# Mutating a minibinder against a Paenibacillus NIPSNAP domain-containing protein

Target sequence: MRKIFVEYKIKSDYREPYLKFMSERIAAYNGQGIRIEWLEGADQAQLFVEIWHNTSEDFYLQLKKERTEELAKPTLWEPFHVWIEGGRAKIHVWEFKQVTPSSK

Starting binder sequence: NPIYEDEAEFLRSLIRKARNNPEAVEEIEEWARGSGFLEWIRKRVSEEEYEELKRLFEELLRVVREQQ

Here is the predicted structure of the unmutated complex.
């Protein structure tokens, strides 16, 4: 089982459009069977974490590319990049595997 | 105004990308239709800045429409 973590800070001035955008993205992905946990730092406002479930390695590679790179072809993430504190370089995307000690 | 500068650069870049990538206009239209961009930005920029952003936003929609 694989999970994707995404971490970034949102500039305070863009909180409202970010929350609207992300709510809509989460709803759309949930309709596709991909669940996203959406968290904000309890002691660090504007620091967001997303945890993506029911994903694949191919999905991760594409998501990382779309979320972190300047692409010639626009994606649905284009407005998101405007809002990032410190710019694209500060969007962190990792893939994690479930640790299963009893796994064969 | 840094919000104006950010959003103007964003719209100009997106217009360029839309012209150069006709197969990608569905993503752009989906954002534009649902975003509430003009409503949100109106509260955060001067009247002069708003009129320029509105012009750019409308140009983006025109470019998208021409490629459909």
């Amino acid at each position: 089982m694989r999970k994707i973590f995404v971490e970034y800070k949102i500039k305070s001035d863009y909180r409202e459009p970010y929350l609207k955008f992300m709510s809509e993205r989460i709803a759309a992905y949930n309709g596709q069977g991909i669940r996203i946990e959406w968290l904000e730092g309890a002691d660090q406002a504007q620091l967001f974490v997303e945890i993506w479930h029911n994903t694949s390695e191919d999905f991760y590679l594409q998501l990382k590319k779309e979320r972190t790179e300047e692409l010639a072809k626009p994606t649905l993430w284009e407005p998101f990049h405007v809002w990032i504190e410190g710019g694209r370089a500060k969007i962190h995307v990792w893939e994690f595997k479930q640790v299963t000690p009893s796994s064969k | 105004n840094p919000i104006y500068e950010d959003e103007a650069e964003f719209l100009r870049s997106l217009i360029r990308k839309a012209r150069n990538n006709p197969e990608a206009v569905e993503e752009i239209e989906e954002w534009a239709r649902g975003s509430g961009f003009l409503e949100w930005i109106r509260k955060r920029v001067s009247e002069e800045e708003y009129e320029e952003l509105k012009r750019l936003f409308e140009e983006l929609l025109r470019v998208v429409r021409e490629q459909q």

All structures and binding outcomes here are computed predictions, not experimental measurements.

## Trial 1: E7R and E23L

How does predicted affinity change when the template (the best binder so far) receives E7R and E23L?

Result: It falls sharply. In helix 1, binder E7 grazes target Y14, V82 and W83; in helix 2, E23 rests against target K73. The mutations reverse one negative charge and remove another, either of which could matter. The variant cannot be placed reliably on the target.

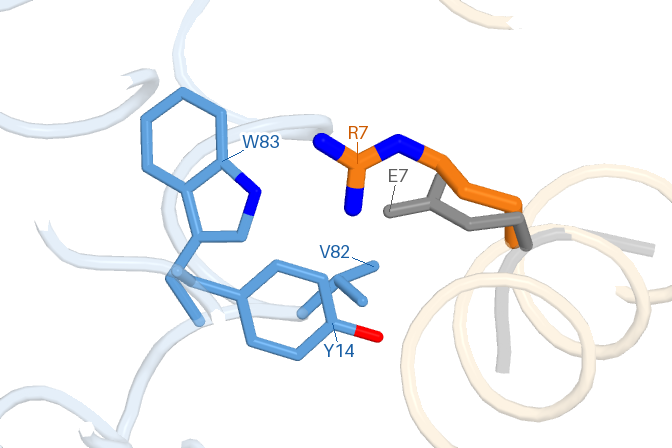
E7R near target Y14, V82 and W83, with the old side chain gray, the new one orange and target residues blue. The close-ups each come from a single predicted structure, whose polar contacts are dashed; only those that persist from model to model count as bonds in the text.

## Trial 2: G34E

Is there a binding penalty from G34E?

Result: Yes, a large predicted penalty. Binder G34, in helix 2, only brushes target K20 and E24. Glutamate adds bulk and charge, but with no dependable model of the complex, the cause is unclear.

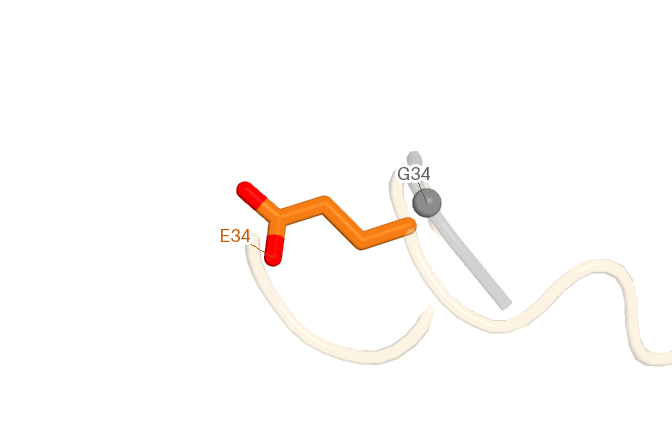
G34E, with no target residue close enough to draw.

## Trial 3: A24V and S35D

Is there any benefit from A24V and S35D?

Result: None; they are a predicted liability. Binder A24 nestles against target K73 and P74, and S35 grazes target K20. Neither replacement holds a consistent contact, and binder I3 loses target Y14. Branched valine may fit poorly where alanine sits, though the aspartate could also be responsible.

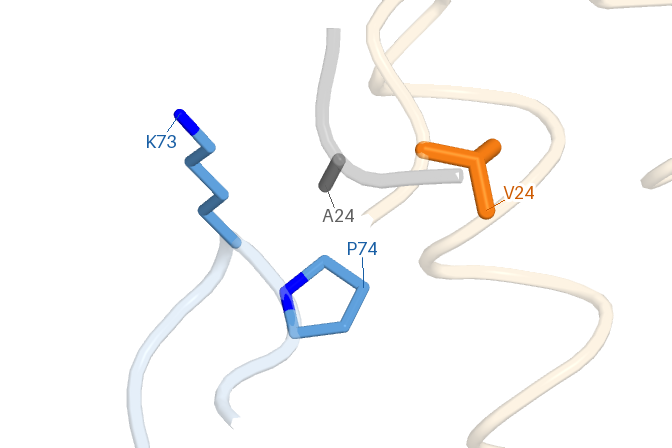
A24V beside target K73 and P74.

## Trial 4: W40F

Does the W40F variant at least match the template?

Result: No, its predicted binding falls far short. Binder W40, in helix 3, lies against target Y14, E16 and P17. The variant has no trustworthy placement, suggesting that the smaller ring covers this patch inadequately.

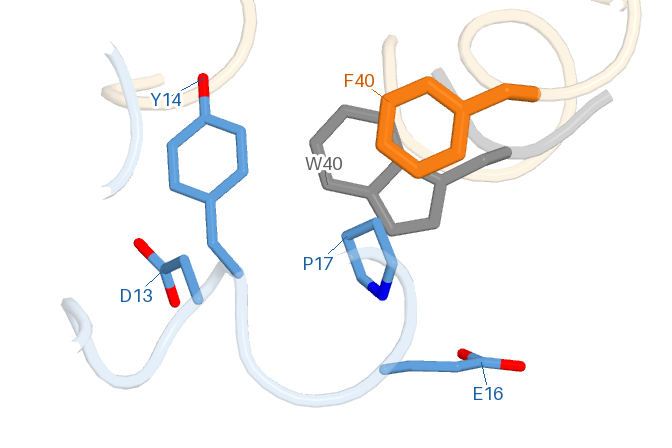
W40F near target D13, Y14, E16 and P17.

## Trial 5: E27V, G34E and R44K

Do E27V, G34E and R44K disrupt association with the target?

Result: No, predicted association is promoted, and this variant becomes the template. Binder E27 touches target L76; valine, a plausibly better partner for leucine, also reaches T75. Binder E34 makes a backbone hydrogen bond with target K20, despite sitting near the like-charged target E24. Binder K44 gives up arginine's salt bridge to target E16, which binder K43 takes over.

Binder L14 also shifts from target E78 to P74, while binder A24 loses K73 and I28 loses P74. No single mutation can be credited, but G34E, harmful alone, is evidently acceptable in this company.

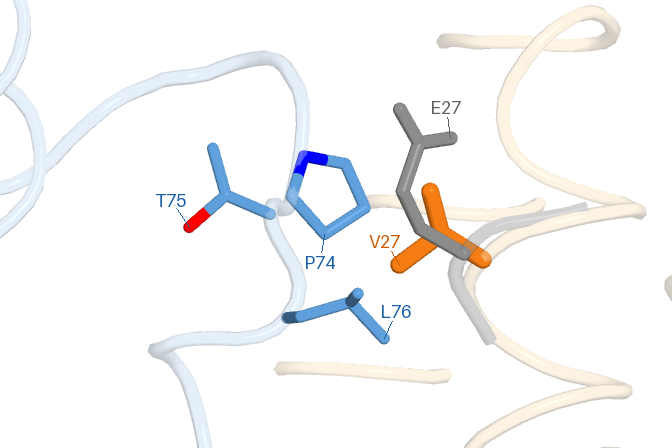
E27V near target P74, T75 and L76.

## Trial 6: N21W, E23D and S35D

What happens to predicted affinity with N21W, E23D and S35D?

Result: It falls. In the binder's loop, W21 keeps asparagine's hydrogen bond to the target A72 backbone and its contacts with K73 and P74. Binder D23 gains a salt bridge to target K73, as does binder E30 to target R25. These contacts do not explain the decline. D35 again finds no lasting partner, and appearing in both weakened variants makes it a suspect.

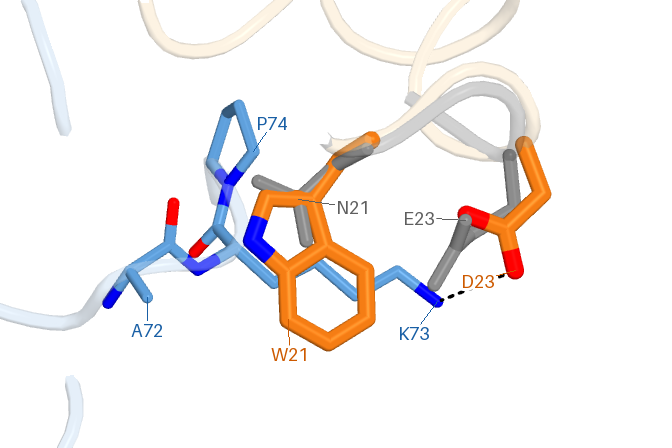
N21W and E23D near target A72, K73 and P74.

## Trial 7: E34I and W40F

Do E34I and W40F carry a binding penalty?

Result: Yes, a penalty is predicted. Binder I34 loses the backbone hydrogen bond with target K20. Binder F40 retains target Y14 and P17 but not E16, again suggesting that tryptophan's size matters. The hydrogen bond to target Y14 also passes from binder D6 to E7.

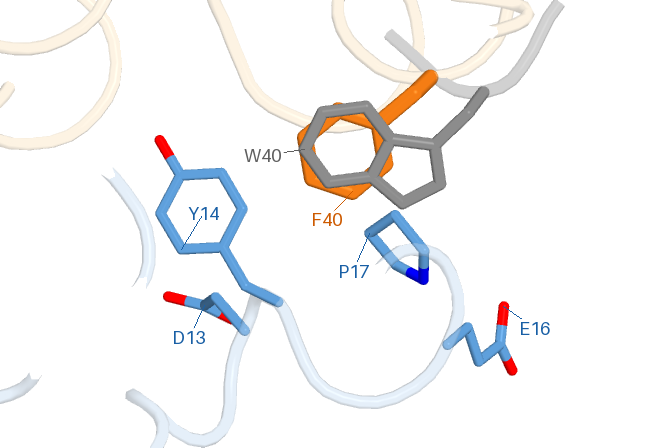
W40F near target D13, Y14, E16 and P17.

## Trial 8: F10M and K17R

Does binding benefit from F10M and K17R?

Result: Neither benefit nor harm is predicted, so the template stays. In helix 1, binder M10 keeps target P79 and V82 but loses E78, which binder L14 picks up. Binder R17 preserves lysine's salt bridges to target E70 and E78, its hydrogen bond to the L71 backbone and its P74 contact. Another long, positive side chain appears to serve here.

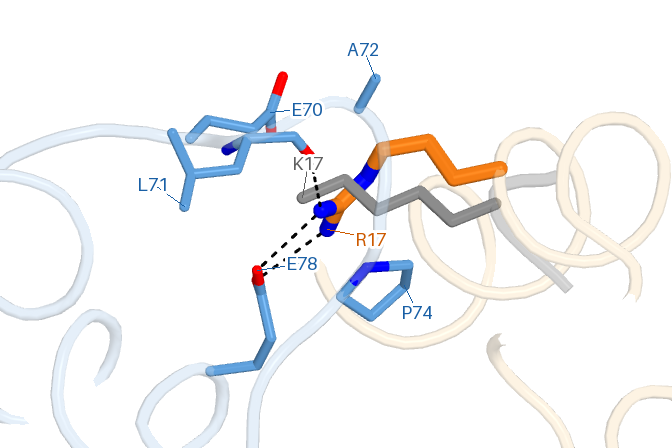
K17R among target E70, L71, A72, P74 and E78.

## Trial 9: E7R and E30Y

Is the variant with E7R and E30Y at least as good as the template?

Result: No, it is predicted to be far weaker. Binder E7 lies at the edge of target Y14, and E30 leans on target L76. The new contacts cannot be modelled reliably. Both variants containing E7R fare badly, which casts suspicion on arginine without isolating it.

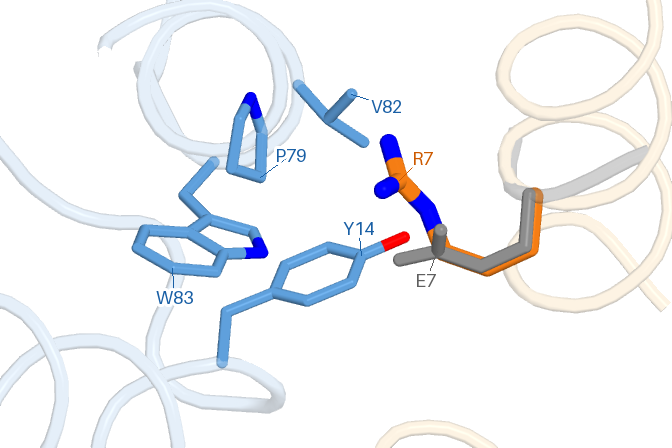
E7R, laid onto the earlier design's pose, near target Y14, P79, V82 and W83.

## Trial 10: F10A and V27W

Is association disrupted by F10A and V27W?

Result: Yes, predicted association is severely disrupted, leaving no convincing complex. Alanine removes the binder ring that covers target E78, P79 and V82, while tryptophan may crowd target T75 and L76. Either a gap or a clash could be responsible.

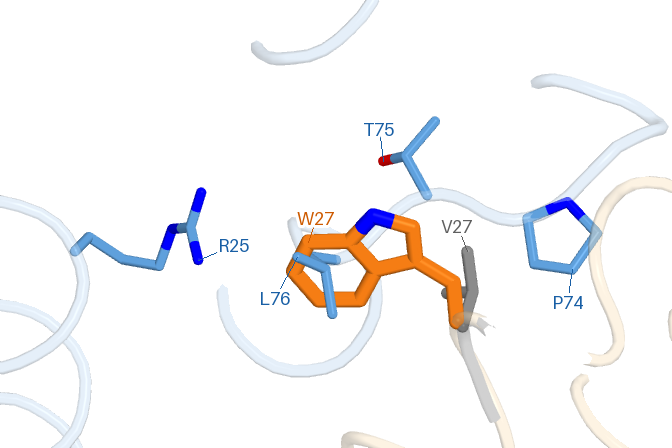
V27W, laid onto the earlier design's pose, near target R25, P74, T75 and L76.

## Trial 11: F10M, N21S and E23Q

How do F10M, N21S and E23Q affect predicted affinity?

Result: It drops steeply. Binder S21 loses the hydrogen bond to target A72 and the P74 contact, only skimming K73. Binder Q23 still meets K73, but without a complementary charge, and L14 moves from target P74 to E78. M10 behaves as in trial 8, where it is tolerated alongside K17R, so the short serine is a likelier cause.

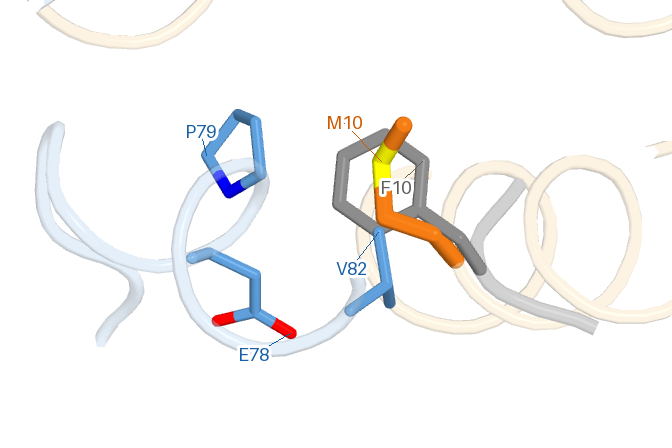
F10M beside target E78, P79 and V82.

## Trial 12: E30Q

Does E30Q come at a cost to binding?

Result: No, it brings a predicted bonus and joins the template. Binder position 30, in helix 2, touches target L76 both before and after, so contacts alone do not explain the gain. A neutral amide may be easier than a charge to hold against leucine.

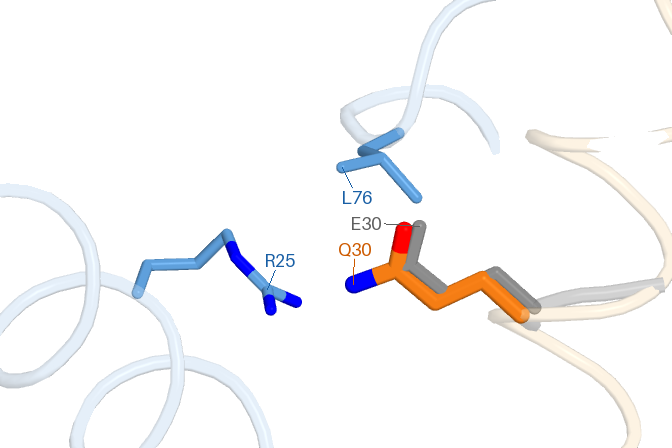
E30Q near target R25 and L76.

## Trial 13: K17N

Is anything gained from K17N?

Result: No, it is a major predicted liability, and the binder's placement becomes uncertain. Short, neutral asparagine cannot reproduce lysine's salt bridges to target E70 and E78. Together with the tolerated arginine, this suggests that binder position 17 needs reach and positive charge.

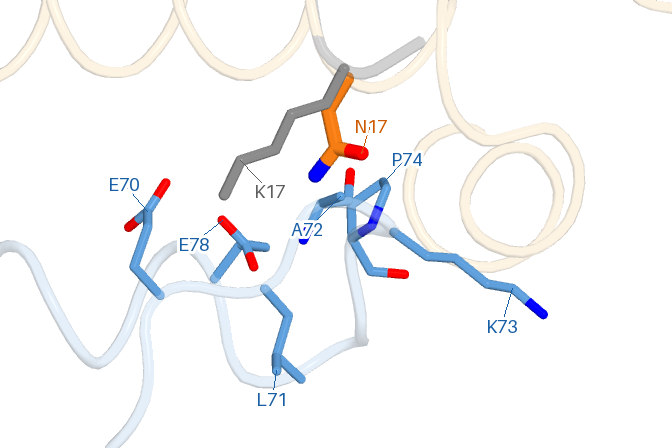
K17N, laid onto the earlier design's pose, near target E70, L71, A72, K73, P74 and E78.

## Trial 14: S13N and N21F

Does the variant with S13N and N21F measure up to the template?

Result: Yes, it roughly matches it in predicted binding, but is not carried forward. Binder N13, in helix 1, grazes target E70 as serine does, and also E78. Binder F21 loses the hydrogen bond to target A72 but lies along A72, K73 and P74. Binder A24 and I28 regain target K73 and P74 respectively, while L14 loses P74.

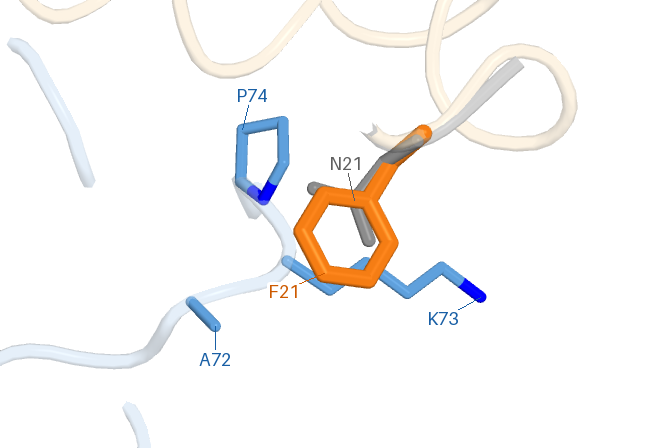
N21F beside target A72, K73 and P74.

## Trial 15: N21F

Does N21F alone disrupt association?

Result: Yes, predicted association suffers greatly. Binder F21 now touches only target A72, without asparagine's hydrogen bond, and binder L14 again loses target P74. The contrast with trial 14 suggests that S13N compensates, though its faint contacts there do not show how.

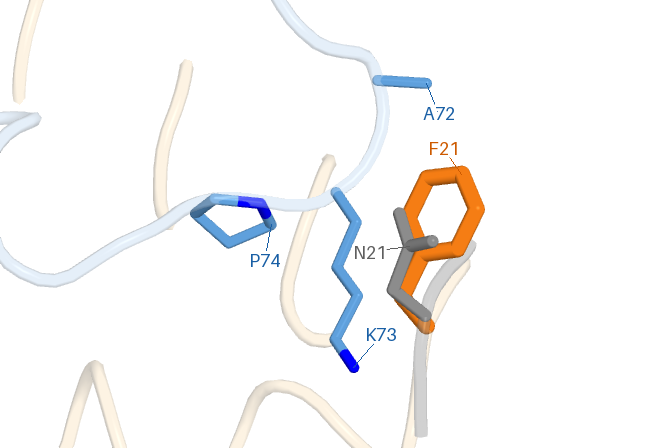
N21F near target A72, K73 and P74.

## Trial 16: D6E and S13N

Which way does predicted affinity move with D6E and S13N?

Result: It rises, and both mutations enter the template. In helix 1, binder E6 keeps aspartate's salt bridge to target K11 and hydrogen bond to Y14. Binder N13 now hydrogen-bonds to target E70, and binder E7 settles against Y14. Asparagine's extra reach over serine plausibly helps, although D6E may contribute too.

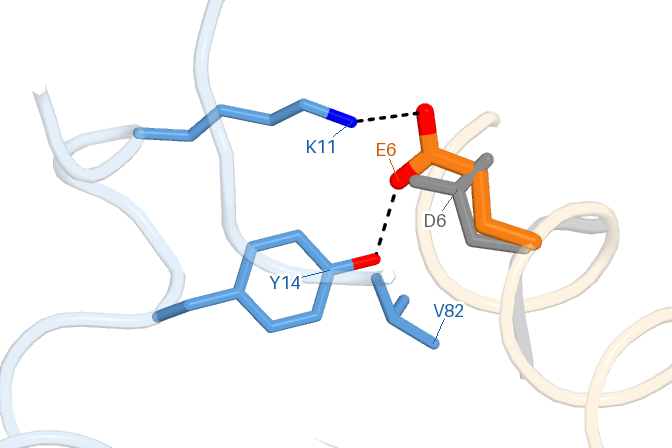
D6E near target K11, Y14 and V82.

## Trial 17: E7D, E23S and A24M

Is there a penalty for E7D, E23S and A24M?

Result: Yes, a heavy predicted one, with no reliable bound arrangement. The binder side chains touching target Y14 and K73 are both shortened, while methionine adds bulk where alanine meets target P74. Their effects cannot be separated.

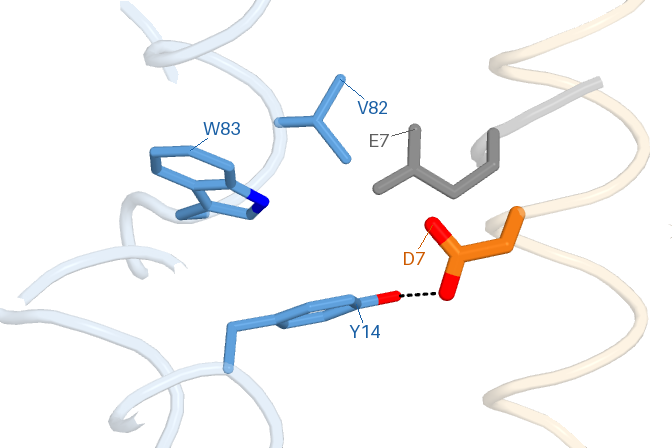
E7D near target Y14, V82 and W83.

## Trial 18: P2R, I3V and N21D

Do P2R, I3V and N21D offer any benefit?

Result: None; predicted binding is far weaker and the placement doubtful. Binder P2 only brushes target Y14, but valine trims I3, which rests on target D13 and Y14. Aspartate at binder position 21 lacks the side-chain donor that asparagine presumably offers the target A72 backbone. Any of these changes could contribute.

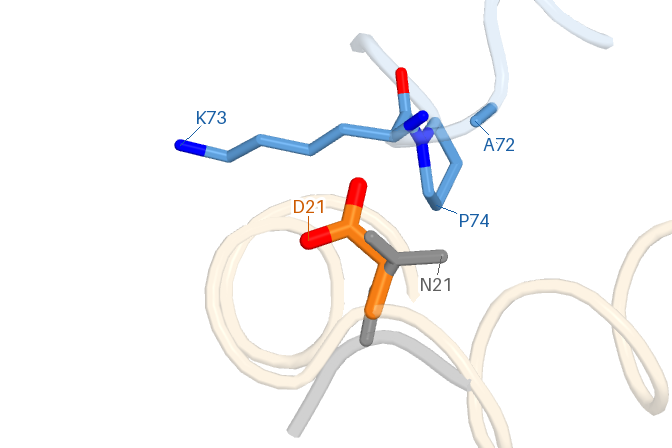
N21D, laid onto the earlier design's pose, near target A72, K73 and P74.

## What this target wants from a binder

The best design comes from trial 16 and carries D6E, S13N, E27V, E30Q, G34E and R44K. Its interface is modelled with confidence, and its predicted binding far exceeds that of the starting binder.

Final binder sequence: NPIYEEEAEFLRNLIRKARNNPEAVEVIEQWARESGFLEWIRKKVSEEEYEELKRLFEELLRVVREQQ

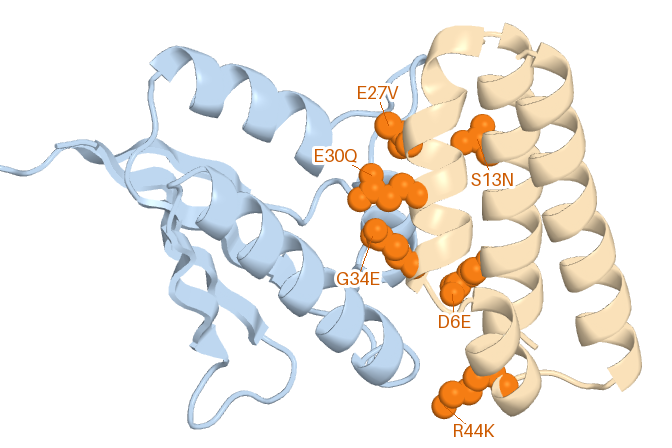
The final complex, with the target pale blue, the binder pale orange and side chains that differ from the start as orange spheres.

Single mutations give the clearest guidance. The predictions favor a long, positive side chain at binder position 17 for target E70 and E78, tryptophan at 40 over target Y14, E16 and P17, asparagine at 21 for the target A72 backbone, and neutral glutamine at 30 beside target L76.

Combined mutations give softer guidance. On helix 1, the predictions favor an acid at 6 for target K11 and Y14, glutamate at 7 against Y14, a sizeable hydrophobic residue at 10 over P79 and V82, and asparagine at 13 for E70. On helix 2, they favor alanine at 24 and valine at 27 along the target's P74 to L76 loop. Binder E34 meets target K20 and R25 in the final model, but helps, if at all, only in the right context.

The predictions argue against K17N, W40F and N21F alone, and more tentatively against E7R, S35D, a very small residue at 10, or added bulk at 24 and 27.